# Reshaping a minibinder along a helical target face

At the heart of this site sat a glycine, in a target helix, where the absence of a side chain let a partner come close. Our target was a CXXX repeat peptide modification system protein from Bacteroidales, possibly a single domain of it.

The target sequence: MRKKVGQVSESEKLQIQQLFERRNGLAELAKIVTADNDELYNKLVKDMGETSSKFQQWWDDTSSKYNWESSQNGHWEIDFNTNNIYLVTEE

The starting minibinder, 68 residues long: MEKFMEVLIKLMFSPMPPTEEEIEEIAELAVKNERALEALKIIIEAYKEELPELYERLKEVLERYENQ

Computed backbone of the complex, before any changes:
């Protein structure tokens, strides 16, 4: 089930869109980084942590600002074409 | 290590706050591998300034698993 619960500004959408793009790049790098390159591994992990911090802060800030519905059995998604926020539940 | 990284990425990039079960799972996986433990400690520190409650909770749980 997918239920519209909010909408964000264009500025807010652009912020999280950049973080999604960075997450996707870091996730691809994580598939190919070998354990025998400690320096590269540590840089990747640090970048993932910094990106994650900004990613989670964005969701915390916007959900608090707009106070949209949440569910223990669901998760939020954003539609980048409409800026809508959806609550997705299994049922 | 592969399982650790899978669980870690899910935890880090969820729109929802991590559940206590997710925090327990990542701490348990981290203490089984020195590279995983090192990685989790680096990531926990990245939360210190912007996500201090998550930082403290992850630190507390990880310390408990390290002492087992």
């Amino acid at each position: 089930m997918r239920k519209k619960v909010g909408q964000v500004s264009e500025s807010e959408k652009l912020q999280i869109q950049q973080l999604f793009e960075r997450r996707n790049g870091l996730a691809e790098l994580a598939k190919i980084v070998t354990a025998d390159n400690d320096e590269l591994y540590n840089k990747l992990v640090k970048d993932m942590g910094e990106t994650s911090s900004k990613f989670q802060q964005w969701w915390d800030d916007t959900s608090s600002k707009y106070n949209w519905e949440s569910s223990q059995n669901g998760h939020w998604e954003i539609d980048f074409n409409t800026n809508n926020i959806y609550l997705v539940t299994e049922e | 290590m592969e399982k650790f990284m899978e669980v870690l990425i899910k935890l880090m990039f969820s729109p929802m706050p991590p559940t206590e079960e997710e925090i327990e799972e990542i701490a348990e996986l981290a203490v089984k591998n020195e590279r995983a433990l090192e990685a989790l400690k680096i990531i926990i520190e990245a939360y210190k300034e912007e996500l201090p409650e998550l930082y403290e909770r992850l630190k507390e749980v990880l310390e408990r698993y390290e002492n087992q």

All the structures and binding effects here were computed, not measured.

At the outset, the binder's first helix lay against target M48 and S52, the following loop reached target W59 and W76, and its third helix ran from target Y41 past that glycine, G49. Each mutant was made from the best design so far, which we'll call the working design. Mutations were always in the binder.

## Mutant 1

Applied to the starting design, A to L at position 39 with I to L at position 43 was predicted to disfavor binding. In the third helix, L39 kept alanine's partners, target Y41 and V45, while L43 stayed on G49 but left V45. Crowding may have contributed, though neither mutation was tested alone.

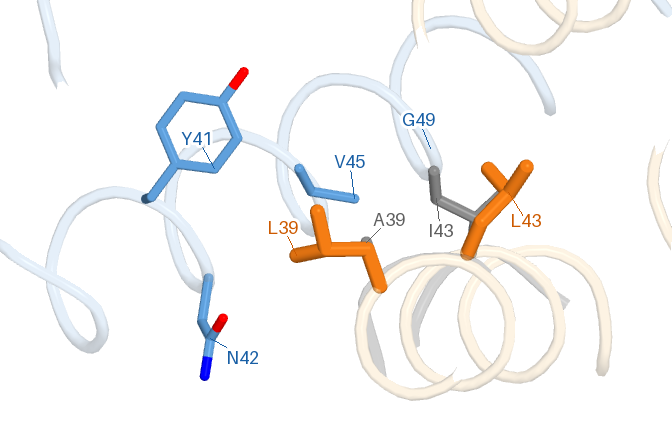
A to L at position 39 and I to L at position 43 near target Y41, V45 and G49, with old side chains gray, new ones orange and target residues blue. Only one of the repeated predictions is pictured each time, with dashes for its possible hydrogen bonds; the description keeps to bonds found in a majority of the models.

## Mutant 2

Following A to M at position 39 and L to W at position 54, the complex showed impaired predicted binding. M39 still met target Y41 and V45, and W54, in the fourth helix, settled against target Q56. Elsewhere, binder R35 lost its salt bridge to target D38, and binder M1 and I9 lost packing, perhaps outweighing the gains.

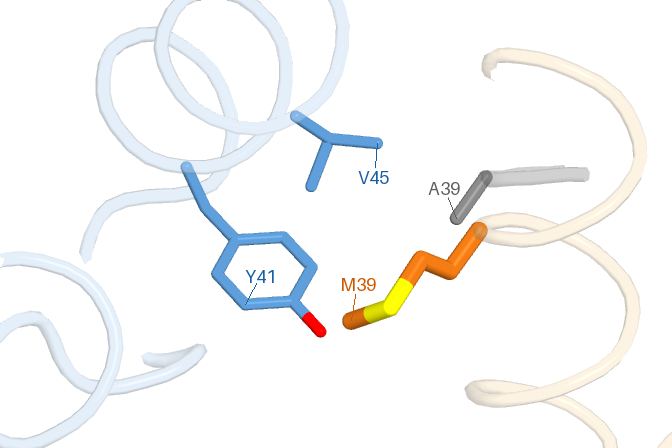
A to M at position 39, beside target Y41 and V45.

## Mutant 3

Checked in silico, M to Q at position 12 with A to V at position 39 looked like a major downgrade. No reliable bound arrangement emerged. M12 had rested on target M48 and S52, so a polar amide may have suited that spot poorly, but the valine could also have been responsible.

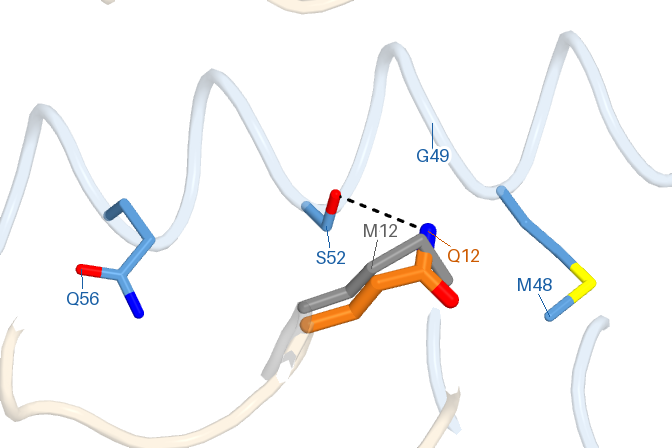
M to Q at position 12, near target M48, S52 and Q56.

## Mutant 4

Applied to the working design, M to F at position 1 with L to Q at position 54 was predicted to strongly disfavor binding. Position 1 still lay on target Y41, and position 54 still only grazed target Q56, so the contacts offered no explanation.

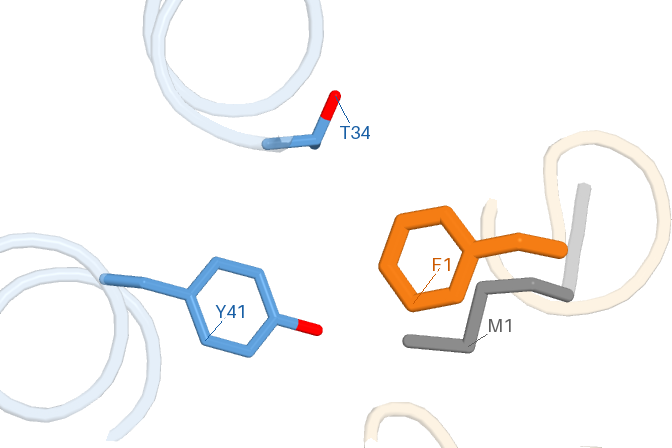
M to F at position 1, near target T34 and Y41.

## Mutant 5

Following P to G at position 15 and I to M at position 42, modelled binding was severely impaired, and the binder's placement became uncertain. P15 had nestled against target W59 and W76, and I42 against target N42, V45 and K46. Proline sits well on aromatic rings and stiffens a loop; glycine may have sacrificed both advantages, although its effect wasn't isolated.

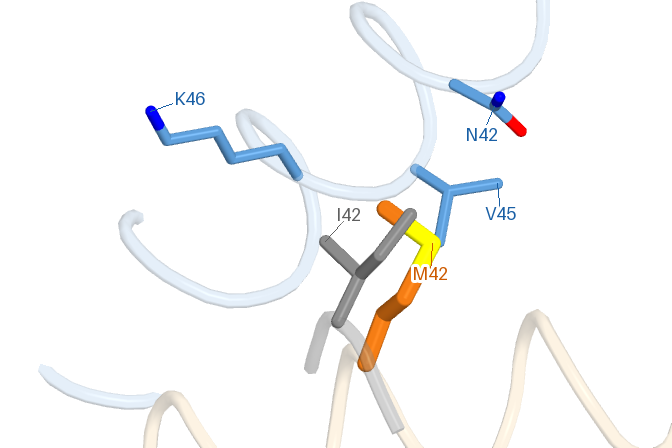
I to M at position 42, beside target N42, V45 and K46.

## Mutant 6

Checked in silico, A to G at position 46 with L to V at position 51 looked like a downgrade. G46 traded packing on target G49 for a backbone hydrogen bond to S53. The shorter V51 kept target Q57 but no longer reached S53 or Q56. Binder M12 also lost its backbone hydrogen bonds, suggesting a looser fit.

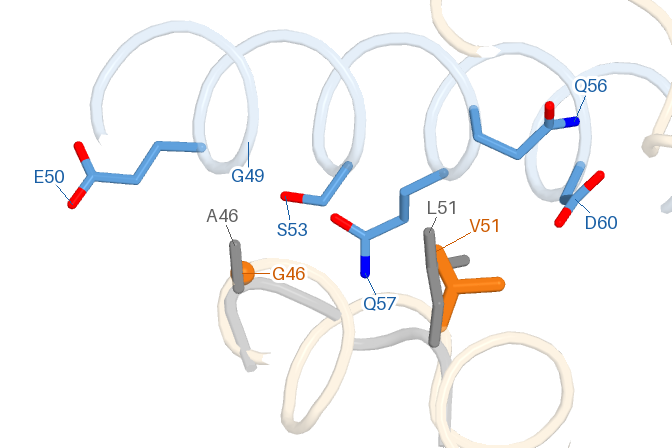
A to G at position 46 and L to V at position 51, near target G49, S53, Q56 and Q57.

## Mutant 7

Applied together, S to N at position 14 and Y to A at position 47 were predicted to strongly disfavor binding, and gave no trustworthy complex. S14, in a loop, had merely brushed target F55 and Q56. Y47, in the third helix, had covered target S52 and S53 and hydrogen-bonded to S52.

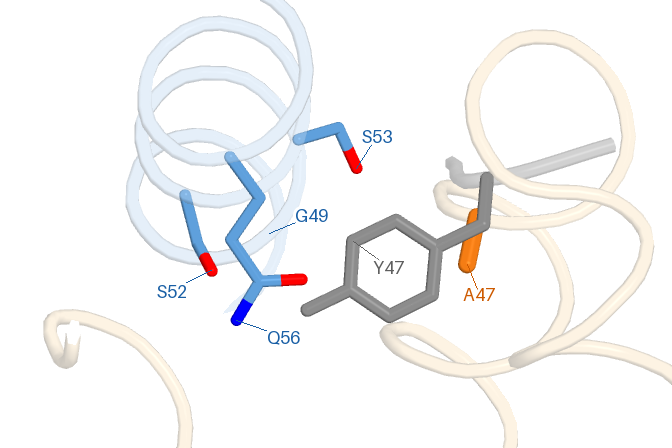
Y to A at position 47, near target S52, S53 and Q56.

## Mutant 8

Following Y to A at position 47 alone, predicted binding was again severely impaired, with no dependable placement. So losing the tyrosine was enough. Its ring and hydroxyl probably suited those small, polar target serines, and alanine offered neither.

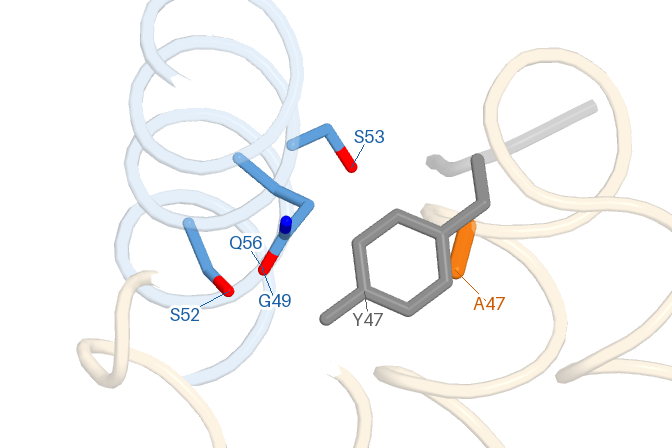
Y to A at position 47, with target G49, S52 and S53.

## Mutant 9

Checked in silico by itself, L to Q at position 54 looked like a major downgrade, and the binding geometry was left in doubt. Leucine's glancing contact with target Q56 hardly explained that. Perhaps it helped hold the binder's own helices together.

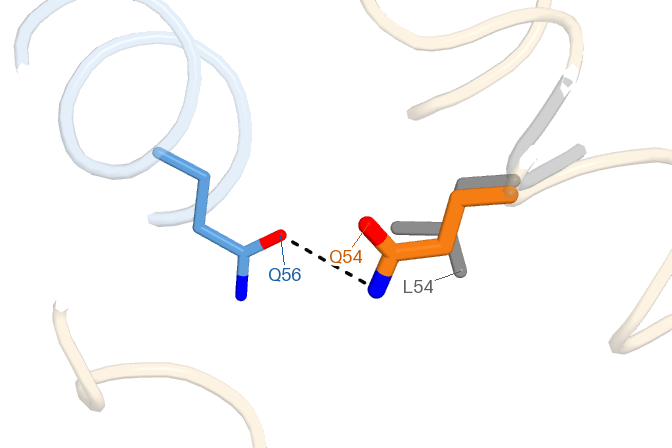
L to Q at position 54, near target Q56.

## Mutant 10

Applied to the working design, I to V at position 9 with P to V at position 18 was predicted to be roughly binding-neutral. The smaller V9 only skimmed target A27 and M48, suggesting that isoleucine's packing on M48 had contributed little. Position 18 stayed at the fringe of target Q56. The starting sequence remained our working design.

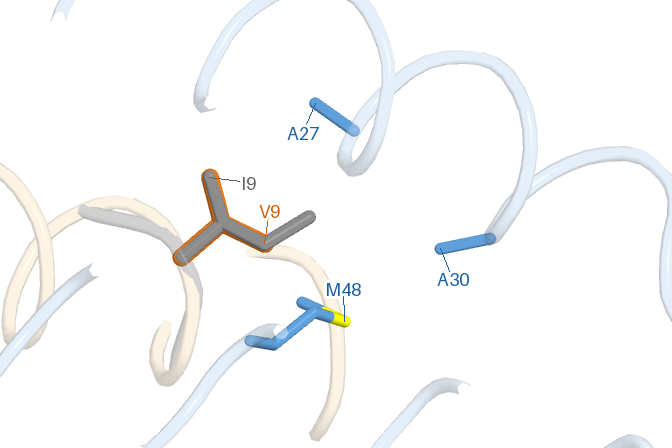
I to V at position 9, near target A27, A30 and M48.

## Mutant 11

Following A to S at position 46 and E to L at position 50, the complex showed improved predicted binding. S46 stayed against target G49, hydrogen-bonded to that glycine's backbone, and used its own backbone to bond with target S53. In the adjoining loop, L50 lay along target S53, K54 and Q57, where glutamate had scarcely made contact. Either mutation could have helped, and both were carried forward.

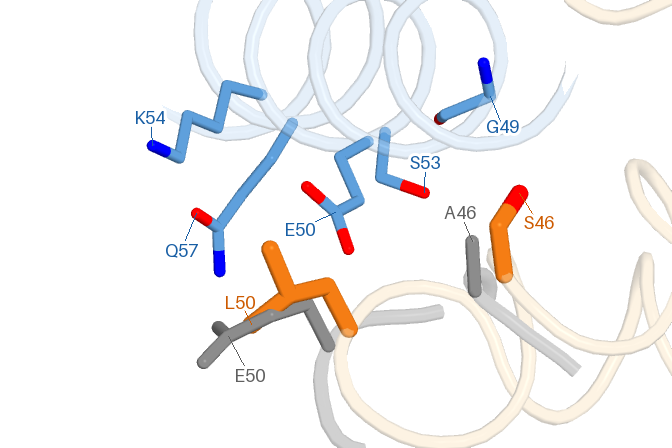
A to S at position 46 and E to L at position 50, beside target G49, S53, K54 and Q57.

## Mutant 12

Checked in silico, R to I at position 35 with S to D at position 46 looked like a major downgrade. I35 still touched target A35 and Y41 but lacked arginine's salt bridge to D38 and hydrogen bond to A35. Meanwhile, D46 put a negative charge beside target E50. Both changes plausibly worsened the charge match.

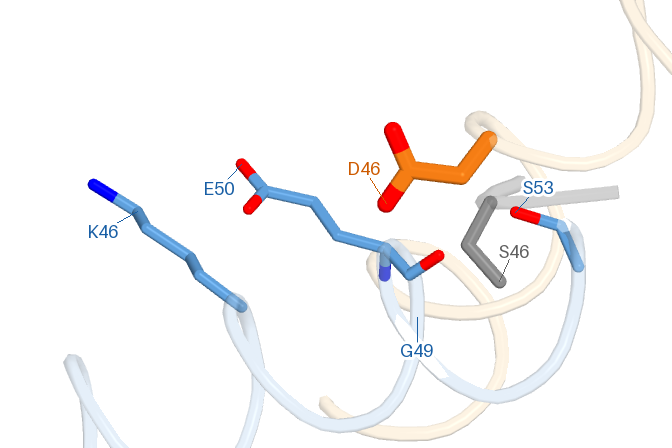
S to D at position 46, near target G49, E50 and S53.

## Mutant 13

Applied to the working design, L to Y at position 50 was predicted to disfavor binding. Tyrosine retained target Q57 but gave up S53 and K54. Its large, rigid ring may have fitted awkwardly against this stretch of helix.

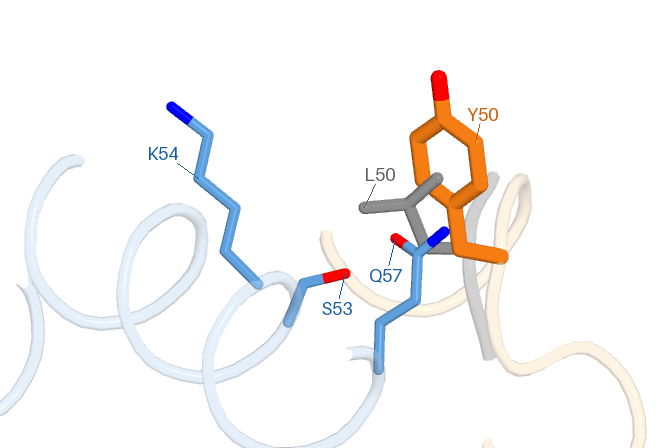
L to Y at position 50, beside target S53, K54 and Q57.

## Mutant 14

Following L to D at position 50, computed binding was essentially unchanged. Aspartate hardly reached target S53 and Q57, and binder S46 lost its bond to target S53. Leucine's packing thus seemed dispensable, and tyrosine's trouble more likely came from bulk. L50 stayed in the working design.

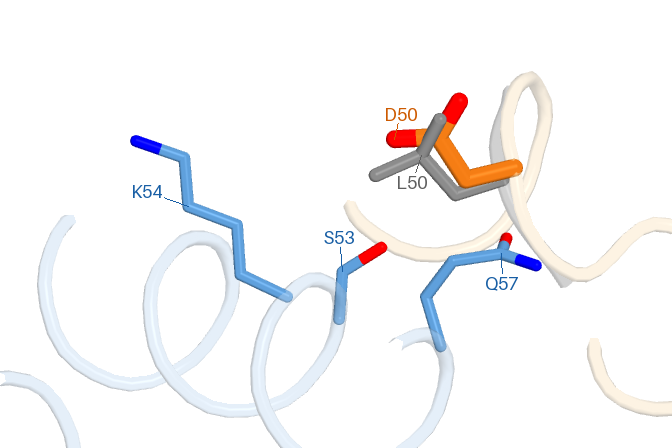
L to D at position 50, near target S53, K54 and Q57.

## Mutant 15

Checked in silico on its own, M to F at position 1 looked like a major downgrade. The ring met target Y41, as methionine had. However, binder I9 left target M48, and binder S46 lost its hydrogen bonds to target G49 and S53. A stiffer terminal side chain may have nudged the whole interface.

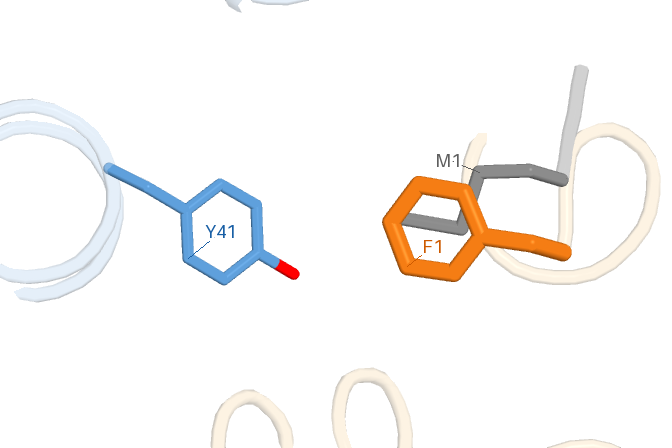
M to F at position 1, beside target Y41.

## Mutant 16

Applied to the working design, R to K at position 35 with S to F at position 46 was predicted to favor binding. Lysine preserved the salt bridge to target D38. F46 exchanged serine's hydrogen bonds for packing across target K46, G49 and E50, plausibly filling the space above the glycine. Binder I9 and M12 slipped off target M48 as binder L8 moved onto it. The mutations' effects weren't separated, and both were kept.

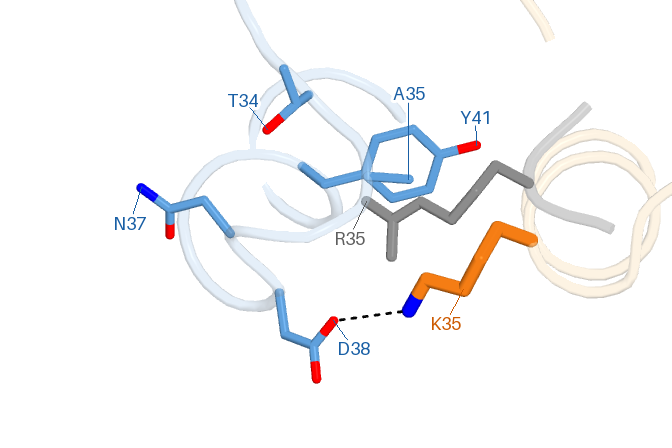
R to K at position 35, near target A35, D38 and Y41.

## Mutant 17

Following A to I at position 39 and F to D at position 46, modelled binding was severely impaired. I39 found no partners beyond target Y41 and V45. D46 made hydrogen bonds, but it lost the ring's contact with target K46 and sat close to the like charge of target E50. Repulsion, crowding at position 39, or both could have been the cause.

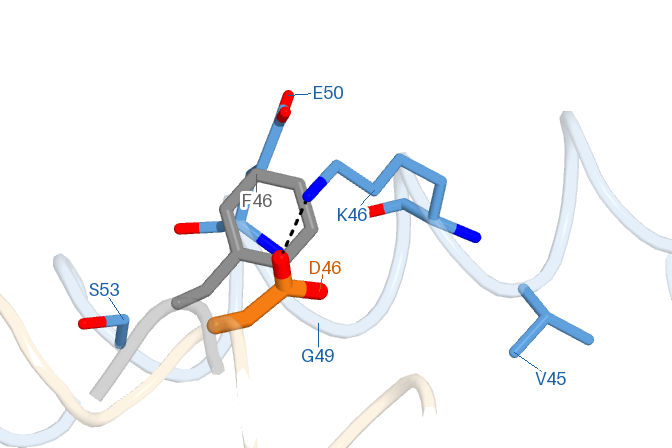
F to D at position 46, beside target K46, G49 and E50.

## Mutant 18

Checked in silico, I to W at position 9 looked like an upgrade. By now, isoleucine rested only on target A27. Tryptophan spanned target R23, L26, A27 and M48, and binder M12 regained target M48 and its backbone bond to S52. The broad indole apparently covered a largely nonpolar patch that smaller residues couldn't. It joined the working design.

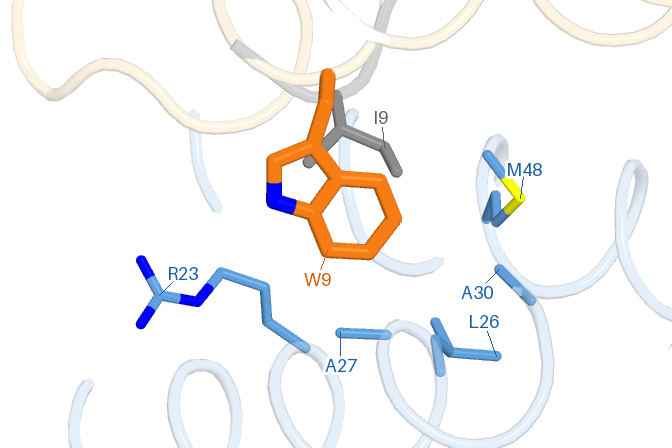
I to W at position 9, among target R23, L26, A27 and M48.

## Mutant 19

Applied to the working design, F to I at position 13 was predicted to strongly disfavor binding. Phenylalanine had fitted among target R23, T51, S52 and F55, whereas isoleucine held only R23. Neighboring binder L11 and M12 lost their backbone hydrogen bonds too. Hydrophobicity without the ring's reach seemed insufficient, and F13 stayed.

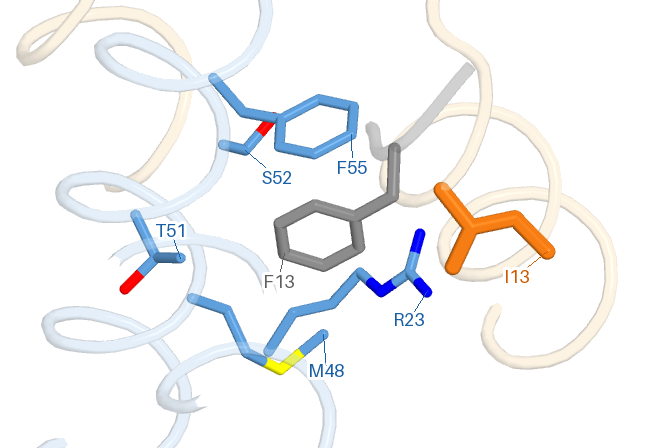
F to I at position 13, near target R23, T51, S52 and F55.

## What the target asked of a binder

The best design overall was mutant 18, with far better predicted binding than the start and a confidently modelled interface. It carried I to W at position 9, R to K at position 35, A to F at position 46, and E to L at position 50.

The final sequence: MEKFMEVLWKLMFSPMPPTEEEIEEIAELAVKNEKALEALKIIIEFYKELLPELYERLKEVLERYENQ

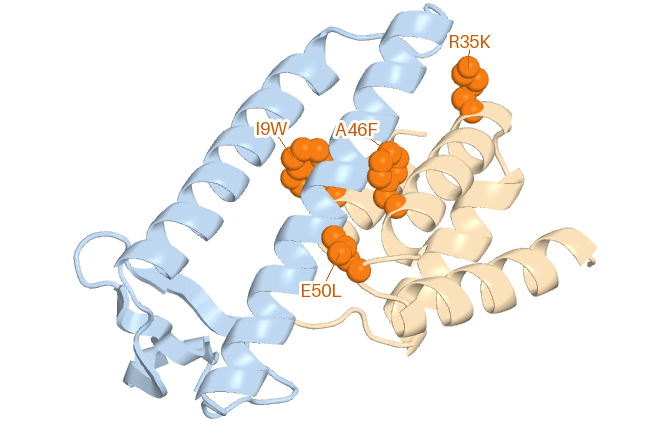
The whole final complex, with the target pale blue, the binder pale orange and side chains that differ from the start as orange spheres.

So what did the predictions favor? The clearest evidence, from single mutations, pointed to aromatic binder residues: W9 across target L26, A27 and M48, F13 against target T51 and F55, and Y47 on target S52 and S53.

Paired mutations suggested, less firmly, a positive charge at position 35 facing target D38, a small alanine at 39 against target Y41 and V45, and an uncharged residue at 46 over target G49, with phenylalanine in the best design. They also supported keeping the nonpolar packing of binder M12, P15, I42, I43 and L51. Position 50 accepted leucine or aspartate about equally.

The predictions disfavored tyrosine at 50, phenylalanine at 1 and glutamine at 54, even though that last position hardly met the target. Every mutant that enlarged position 39, or put aspartate at 46 beside target E50, also lost predicted binding, though always alongside another mutation.